A binder at this site must cover exposed leucines while accommodating the polar and charged side chains around them, on a surface built largely from helix and loop. The target is a DUF3253 domain-containing protein from Alphaproteobacteria, and the binder is a nanobody.

Target sequence: MTDPRAATLSLLAHRAPEATICPSEVARAISPDWRGAMPAVHFAIDGLVRDGLVRLSWKGQRLATRSGPYRIGHPDED

Starting nanobody: QVQLQESGGGLVQPGGSLRLSCAASGFTISGYVLGWFRQAPGKEREFVAASNSVIGSTNYADSVKGRFTISTDNAKNTVYLQMNSLNSGDTAVYYCAAGLYFIRNVRRPSDYKYWGQGTQVTVSS

Predicted structure:
């Protein structure tokens, strides 16, 4: 599996509603060279945010856009 | 902004076939569980079929297994319900629904976020 969008959604689909994952977890799921996969993961995550399918946070604070470290979670249900 | 619009309902003879379509706008169906529900007069809304392409699963109510097939066309942002071997028990208003990829019970209407207006299917003798 090498599609970072699909990998992100699959990982989150198997987690509790409040759980988050880091982008390196996605990269490791799609490539043995996870560091090389990070740019593609970041790009895919930006698309998922735009589509309303994931939410980004850092240290418990919601992020509107990706500009530094982040975690990926389920979108807001409210 | 978000809409689901069913079409393809109508009158059909027993043993006949019908294909329902549900066109989505305002969101991309590939990140959602797509479901079909139905409600006959005087009855509670019941689950018919659901597809979760994120986890690669489909689910059917026992009463429709082997007769109905749910499918999607991501290019058209549309989900379908192919209904074969129809009988009078299939007469109902059919609703299309969408829930996020992580909903826990695809058979439970309350887990679905978006709903269509419904299309009538009538199976007459």
């Amino acid at each position: 599996m090498t599609d970072p969008r699909a990998a992100t959604l699959s990982l989150l689909a198997h987690r509790a509603p409040e759980a988050t994952i880091c982008p390196s977890e996605v990269a490791r799921a799609i490539s043995p060279d996870w560091r090389g996969a990070m740019p593609a993961v970041h790009f895919a995550i930006d698309g998922l945010v735009r589509d309303g399918l994931v939410r980004l946070s850092w240290k418990g604070q919601r992020l509107a856009t990706r500009s530094g470290p982040y975690r990926i979670g389920h979108p807001d249900e409210d | 902004q978000v809409q689901l619009q069913e079409s393809g309902g109508g009158l059909v003879q027993p043993g006949g076939s019908l294909r329902l379509s549900c066109a989505a706008s305002g969101f991309t169906i590939s990140g959602y569980v797509l479901g079909w529900f139905r409600q006959a007069p005087g009855k509670e809304r019941e689950f018919v079929a659901a597809s979760n392409s994120v986890i690669g699963s489909t689910n059917y109510a026992d009463s429709v297994k082997g007769r109905f097939t749910i499918s999607t066309d991501n290019a058209k942002n549309t989900v379908y319900l192919q209904m074969n071997s129809l009988n009078s028990g299939d007469t109902a208003v059919y609703y299309c629904a969408a829930g996020l990829y992580f909903i826990r019970n695809v058979r439970r209407p309350s887990d679905y976020k978006y709903w269509g207006q419904g299309t009538q299917v009538t199976v007459s003798s």

Every structure and outcome here is a computed prediction, not a laboratory measurement. Numbering runs sequentially along each chain and follows no antibody scheme. Each step changes the parent, meaning the best nanobody so far.

## Step 1

Problem: Does F102Y, in CDR3, cost us anything in binding?

Solution: Yes, predicted binding falls. The parent's F102 rests against target loop residues H74, P75 and E77. Tyrosine adds only a hydroxyl, which may be awkward to bury there, but the variant has no reliable placement to confirm this. The parent stays.

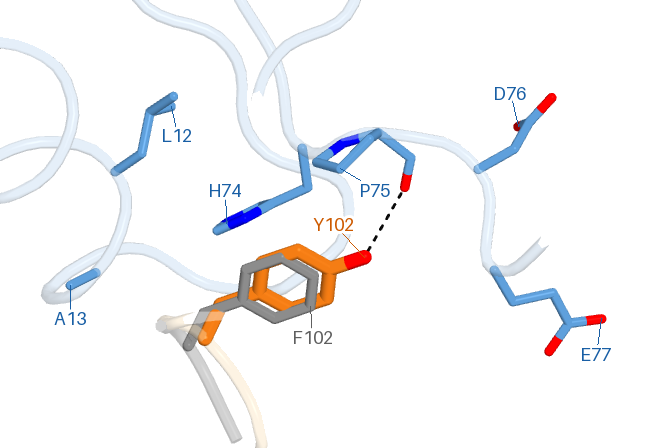
F102Y, with the old side chain gray, the new one orange, and target residues including H74, P75 and E77 blue. The close-ups each come from a single predicted structure, whose polar contacts are dashed; a bond that most other predictions lack is treated as absent in the text.

## Step 2

Problem: What does F102K do to the strength of the complex?

Solution: It greatly weakens the modelled complex and is dropped. Lysine could in principle pair with target E77, but no convincing binding mode emerges. A flexible, charged chain probably cannot replace a flat ring against target H74 and P75.

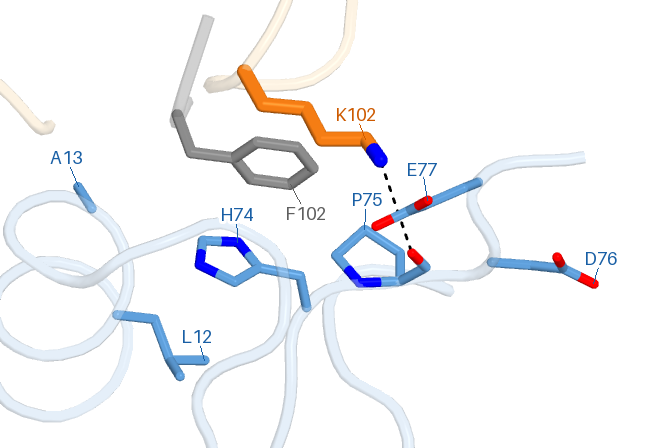
F102K beside target H74, P75 and E77.

## Step 3

Problem: Make a call on Y101G+F102A: keep, cut, or indifferent?

Solution: Cut; predicted binding worsens sharply. The parent's Y101, in CDR3, lies against target L9, L12, A13, L53 and H74 and hydrogen-bonds to the L53 backbone. With both rings gone, the nanobody's position is uncertain. Lost packing is a likely cause, though the two changes cannot be weighed separately.

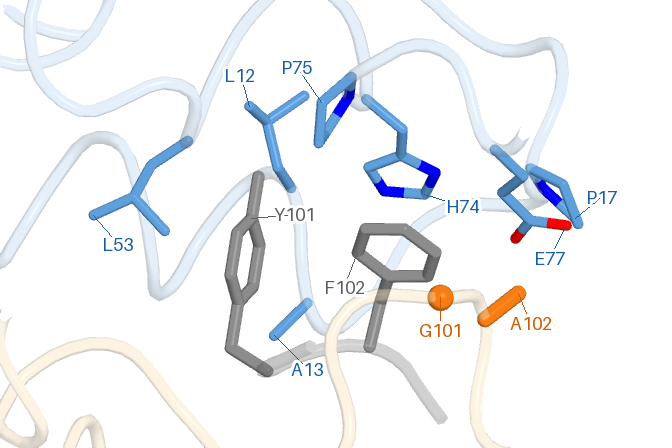
Y101G+F102A laid onto the parent's pose, near target L12, A13, L53 and H74.

## Step 4

Problem: Is there a binding cost to I29L+F102Y?

Solution: Yes, a large one is predicted, so the parent stands. Binder I29, in CDR1, has no steady target contact, and the variant cannot be placed with confidence. Since F102Y alone does less harm, I29L seems to add to the loss, perhaps by reshaping its loop.

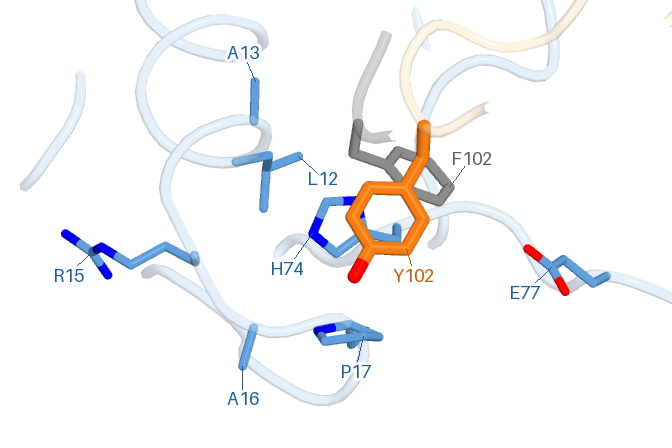
The F102Y change of this pair, with target A13, P17, H74 and E77.

## Step 5

Problem: How does V54F, in CDR2, affect the strength of the complex?

Solution: It strengthens the predicted complex, and the variant becomes the parent. Valine already touches target L9; phenylalanine keeps that contact, and a backbone hydrogen bond to target S10 appears. The larger nonpolar side chain may seat CDR2 better against the helix.

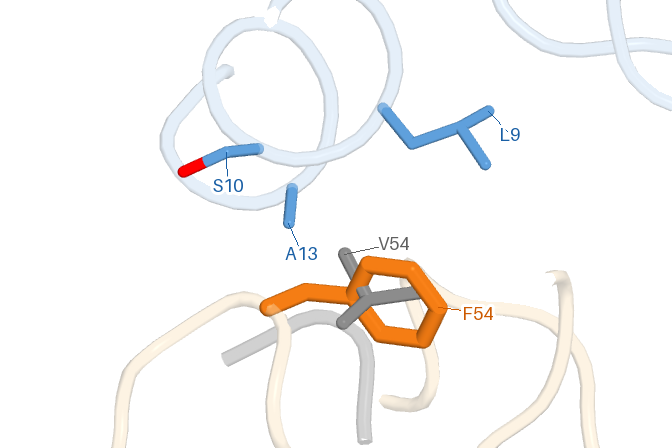
V54F beside target L9, S10 and A13.

## Step 6

Problem: Keep, cut, or indifferent: where does K113N fall?

Solution: Cut; computed binding worsens. Neither lysine nor asparagine at this CDR3 position makes a lasting contact with the target, so the contacts do not explain the loss.

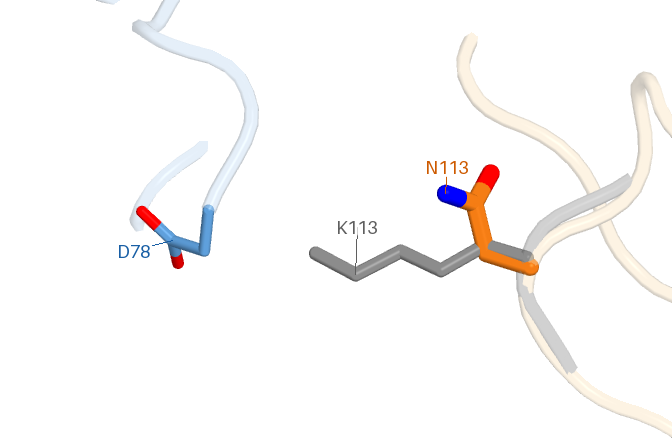
K113N shown with target D78.

## Step 7

Problem: Does Y101F give up any binding?

Solution: Yes, predicted binding drops steeply, and Y101 stays. Phenylalanine still meets target L9, L12, A13 and H74, and adds P75, but loses both the packing and the hydrogen bond with target L53. The hydroxyl probably anchors the ring to that backbone, a job that nonpolar contact alone cannot do.

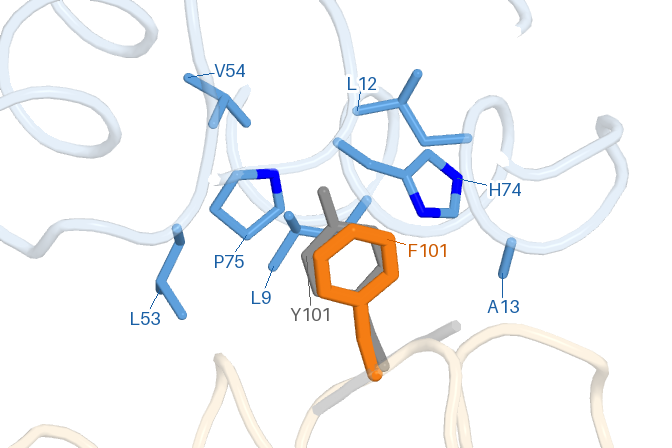
Y101F among target L9, L12, A13, L53, H74 and P75.

## Step 8

Problem: What happens to the complex with F54Q+Y101S?

Solution: It is predicted to weaken greatly, and the pair is discarded. Polar side chains replace two binder rings that cover target L9, and serine is probably too short to reach the target's L53 backbone. No dependable pose remains to show which loss matters more.

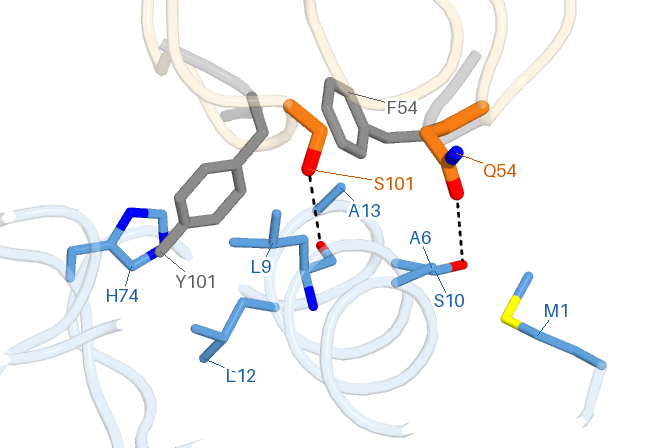
F54Q+Y101S with target L9, S10, L12 and H74.

## Step 9

Problem: What is your call on F54D+I55Q?

Solution: Cut; modelled binding declines. Binder D54 only grazes target A6 and L9, without the hydrogen bond to S10. Binder position 55 trades target H14 for S10. This helix face appears to suit nonpolar CDR2 side chains, although neither change is tested alone.

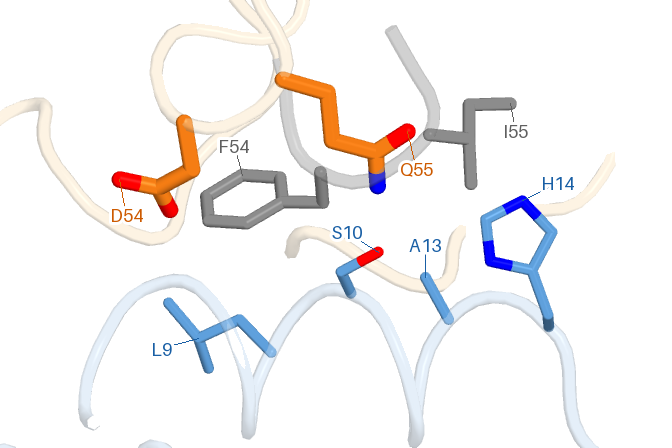
F54D+I55Q, with the parent laid onto the new pose, near target L9, S10 and H14.

## Step 10

Problem: Does Y32S+F102D cost us binding?

Solution: Yes, the expected loss is large, and neither change is kept. In the parent, Y32 of CDR1 leans on target L53, while F102 covers target H74 and P75. The variant finds no trustworthy pose, plausibly because two small polar groups cannot fill the space of two rings.

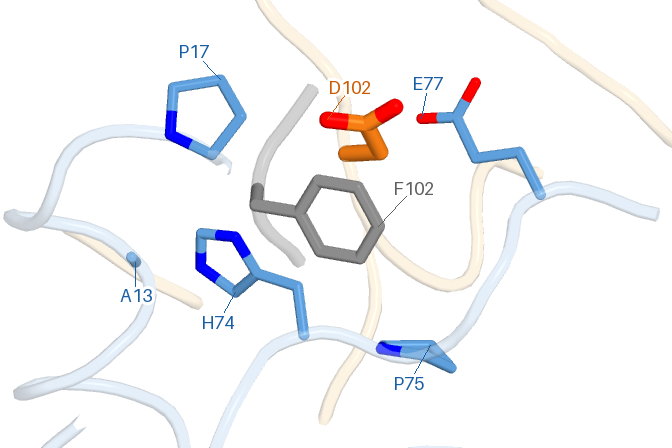
F102D, with the variant laid onto the parent's pose, near target H74, P75 and E77.

## Step 11

Problem: What does I55A+F102N do to binding strength?

Solution: It lowers predicted strength severely, leaving the parent in place. Alanine shortens the binder side chain that reaches target H14, and asparagine removes the ring from target H74 and P75. Reduced packing is a reasonable guess, but the variant's placement is unresolved.

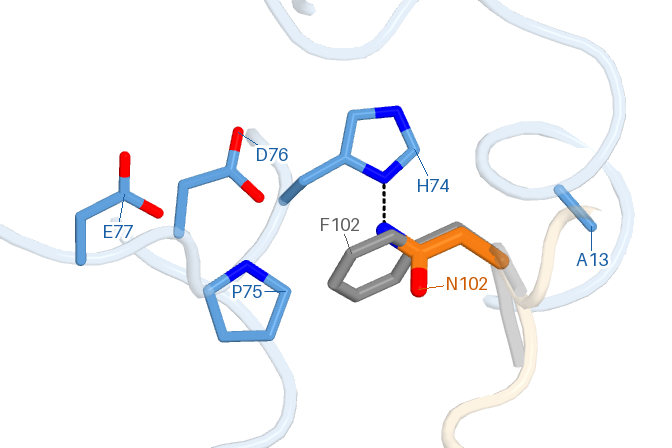
The F102N change beside target H74, P75 and E77.

## Step 12

Problem: Is T28S+D111S one to keep, cut, or treat with indifference?

Solution: Keep; predicted binding improves, and both changes join the parent. Binder position 28, in CDR1, only brushes target R5 before and after, while position 111, in CDR3, has no steady contact either way. The contacts leave the gain unexplained, and neither change can claim it alone.

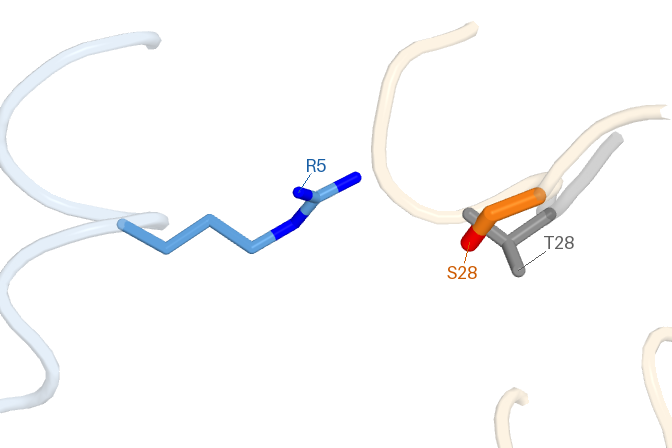
The T28S change near target R5.

## Step 13

Problem: Does S30E, in CDR1, carry a binding cost?

Solution: Yes, computed binding falls, so the change is dropped. Binder S30 hydrogen-bonds to target R5. Glutamate offers the opposite charge to arginine, yet it loses that bond and merely skims target L9. Its length may put the carboxylate in an unhelpful place.

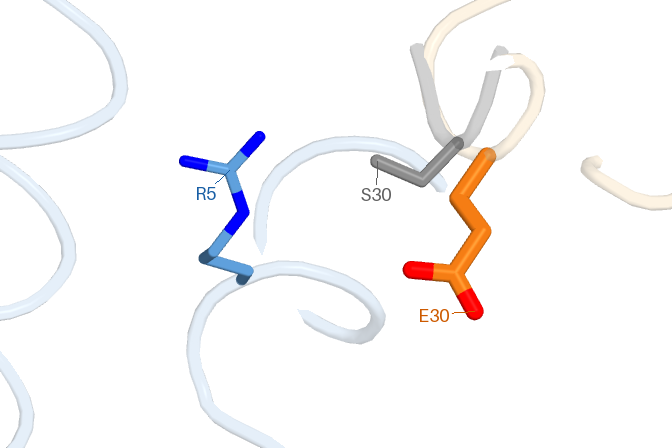
S30E shown with target R5.

## Step 14

Problem: How does the complex respond to F102L?

Solution: It weakens greatly in the prediction, and F102 stays. Leucine is nonpolar too, yet the variant has no settled pose. Target H74 and P75 seem to need more than hydrophobicity, probably the flat face of a phenyl ring.

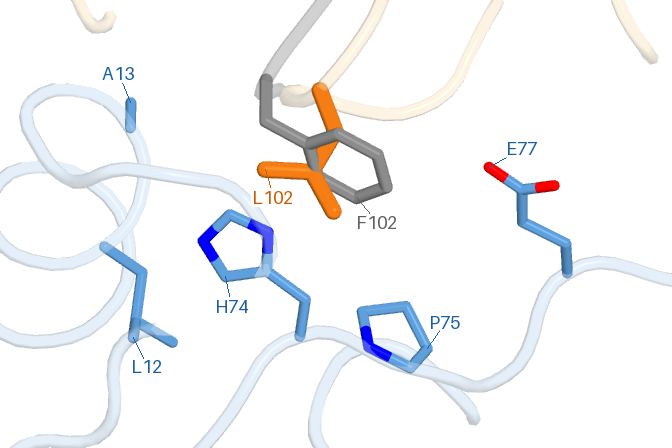
F102L beside target H74, P75 and E77.

## Step 15

Problem: Make a call on S30D: keep, cut, or indifferent?

Solution: Keep; predicted binding improves, and D30 enters the parent. Where serine offers a hydrogen bond, aspartate nestles against target R5 and forms a salt bridge. Glutamate has the same charge but one more methylene, so the benefit apparently depends on reach as well as charge.

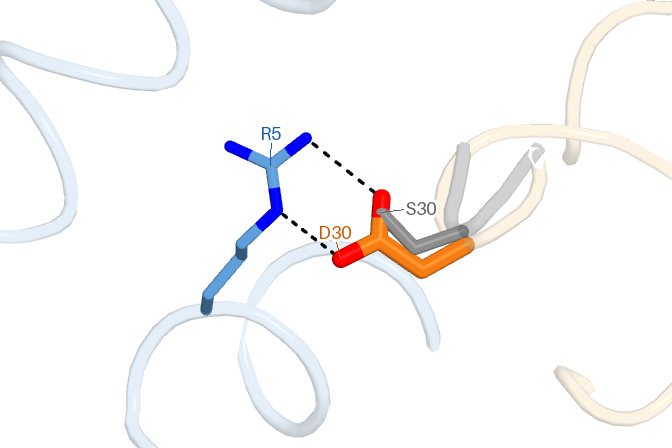
S30D shown with target R5.

## Step 16

Problem: Do we pay anything in binding for D30L+Y101P?

Solution: Yes, the predicted loss is large, and the parent stays. Leucine cannot form the salt bridge with target R5. Proline lacks the ring and hydroxyl that engage target L53, and may distort CDR3. The variant cannot be positioned reliably, and either change could be responsible.

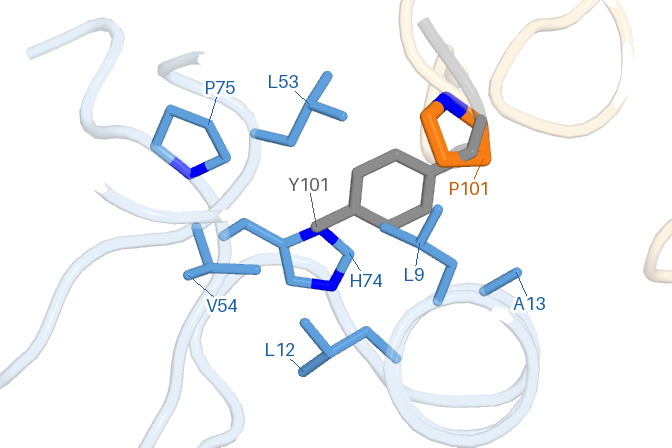
The Y101P change among target L9, L12, A13, L53 and H74.

## What the target wants

The best design carries T28S+S30D+V54F+D111S. It is predicted to bind far better than the start, with a confidently modelled interface.

Final nanobody: QVQLQESGGGLVQPGGSLRLSCAASGFSIDGYVLGWFRQAPGKEREFVAASNSFIGSTNYADSVKGRFTISTDNAKNTVYLQMNSLNSGDTAVYYCAAGLYFIRNVRRPSSYKYWGQGTQVTVSS

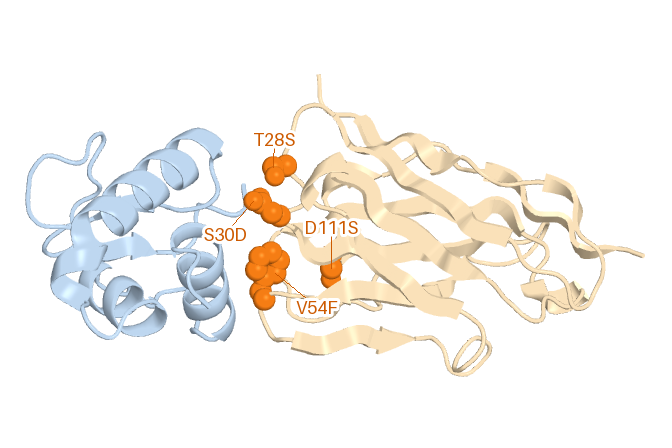
The whole final complex, with the target pale blue, the binder pale orange, and side chains that differ from the start as orange spheres.

The predictions favor two specific aromatics in the binder's CDR3. Y101 spans the target's L9, L12, A13 and H74 and bonds to its L53 backbone, while F102 covers target H74 and P75. Around them, the favored binder has phenylalanine at 54 against target L9 and a short acid at 30 paired with target R5.

Binder Y32 and I55 add packing on target L53 and H14, respectively, though neither is changed alone. Binder R104 hydrogen-bonds to the backbone of target A13 and R15 in the final model, but is never varied.

The predictions argue against replacing either CDR3 ring, even with a close relative, against making binder positions 54 and 55 polar together, and against the longer acid at 30. Positions with little or no contact also deserve care, since changes there move predicted binding in both directions.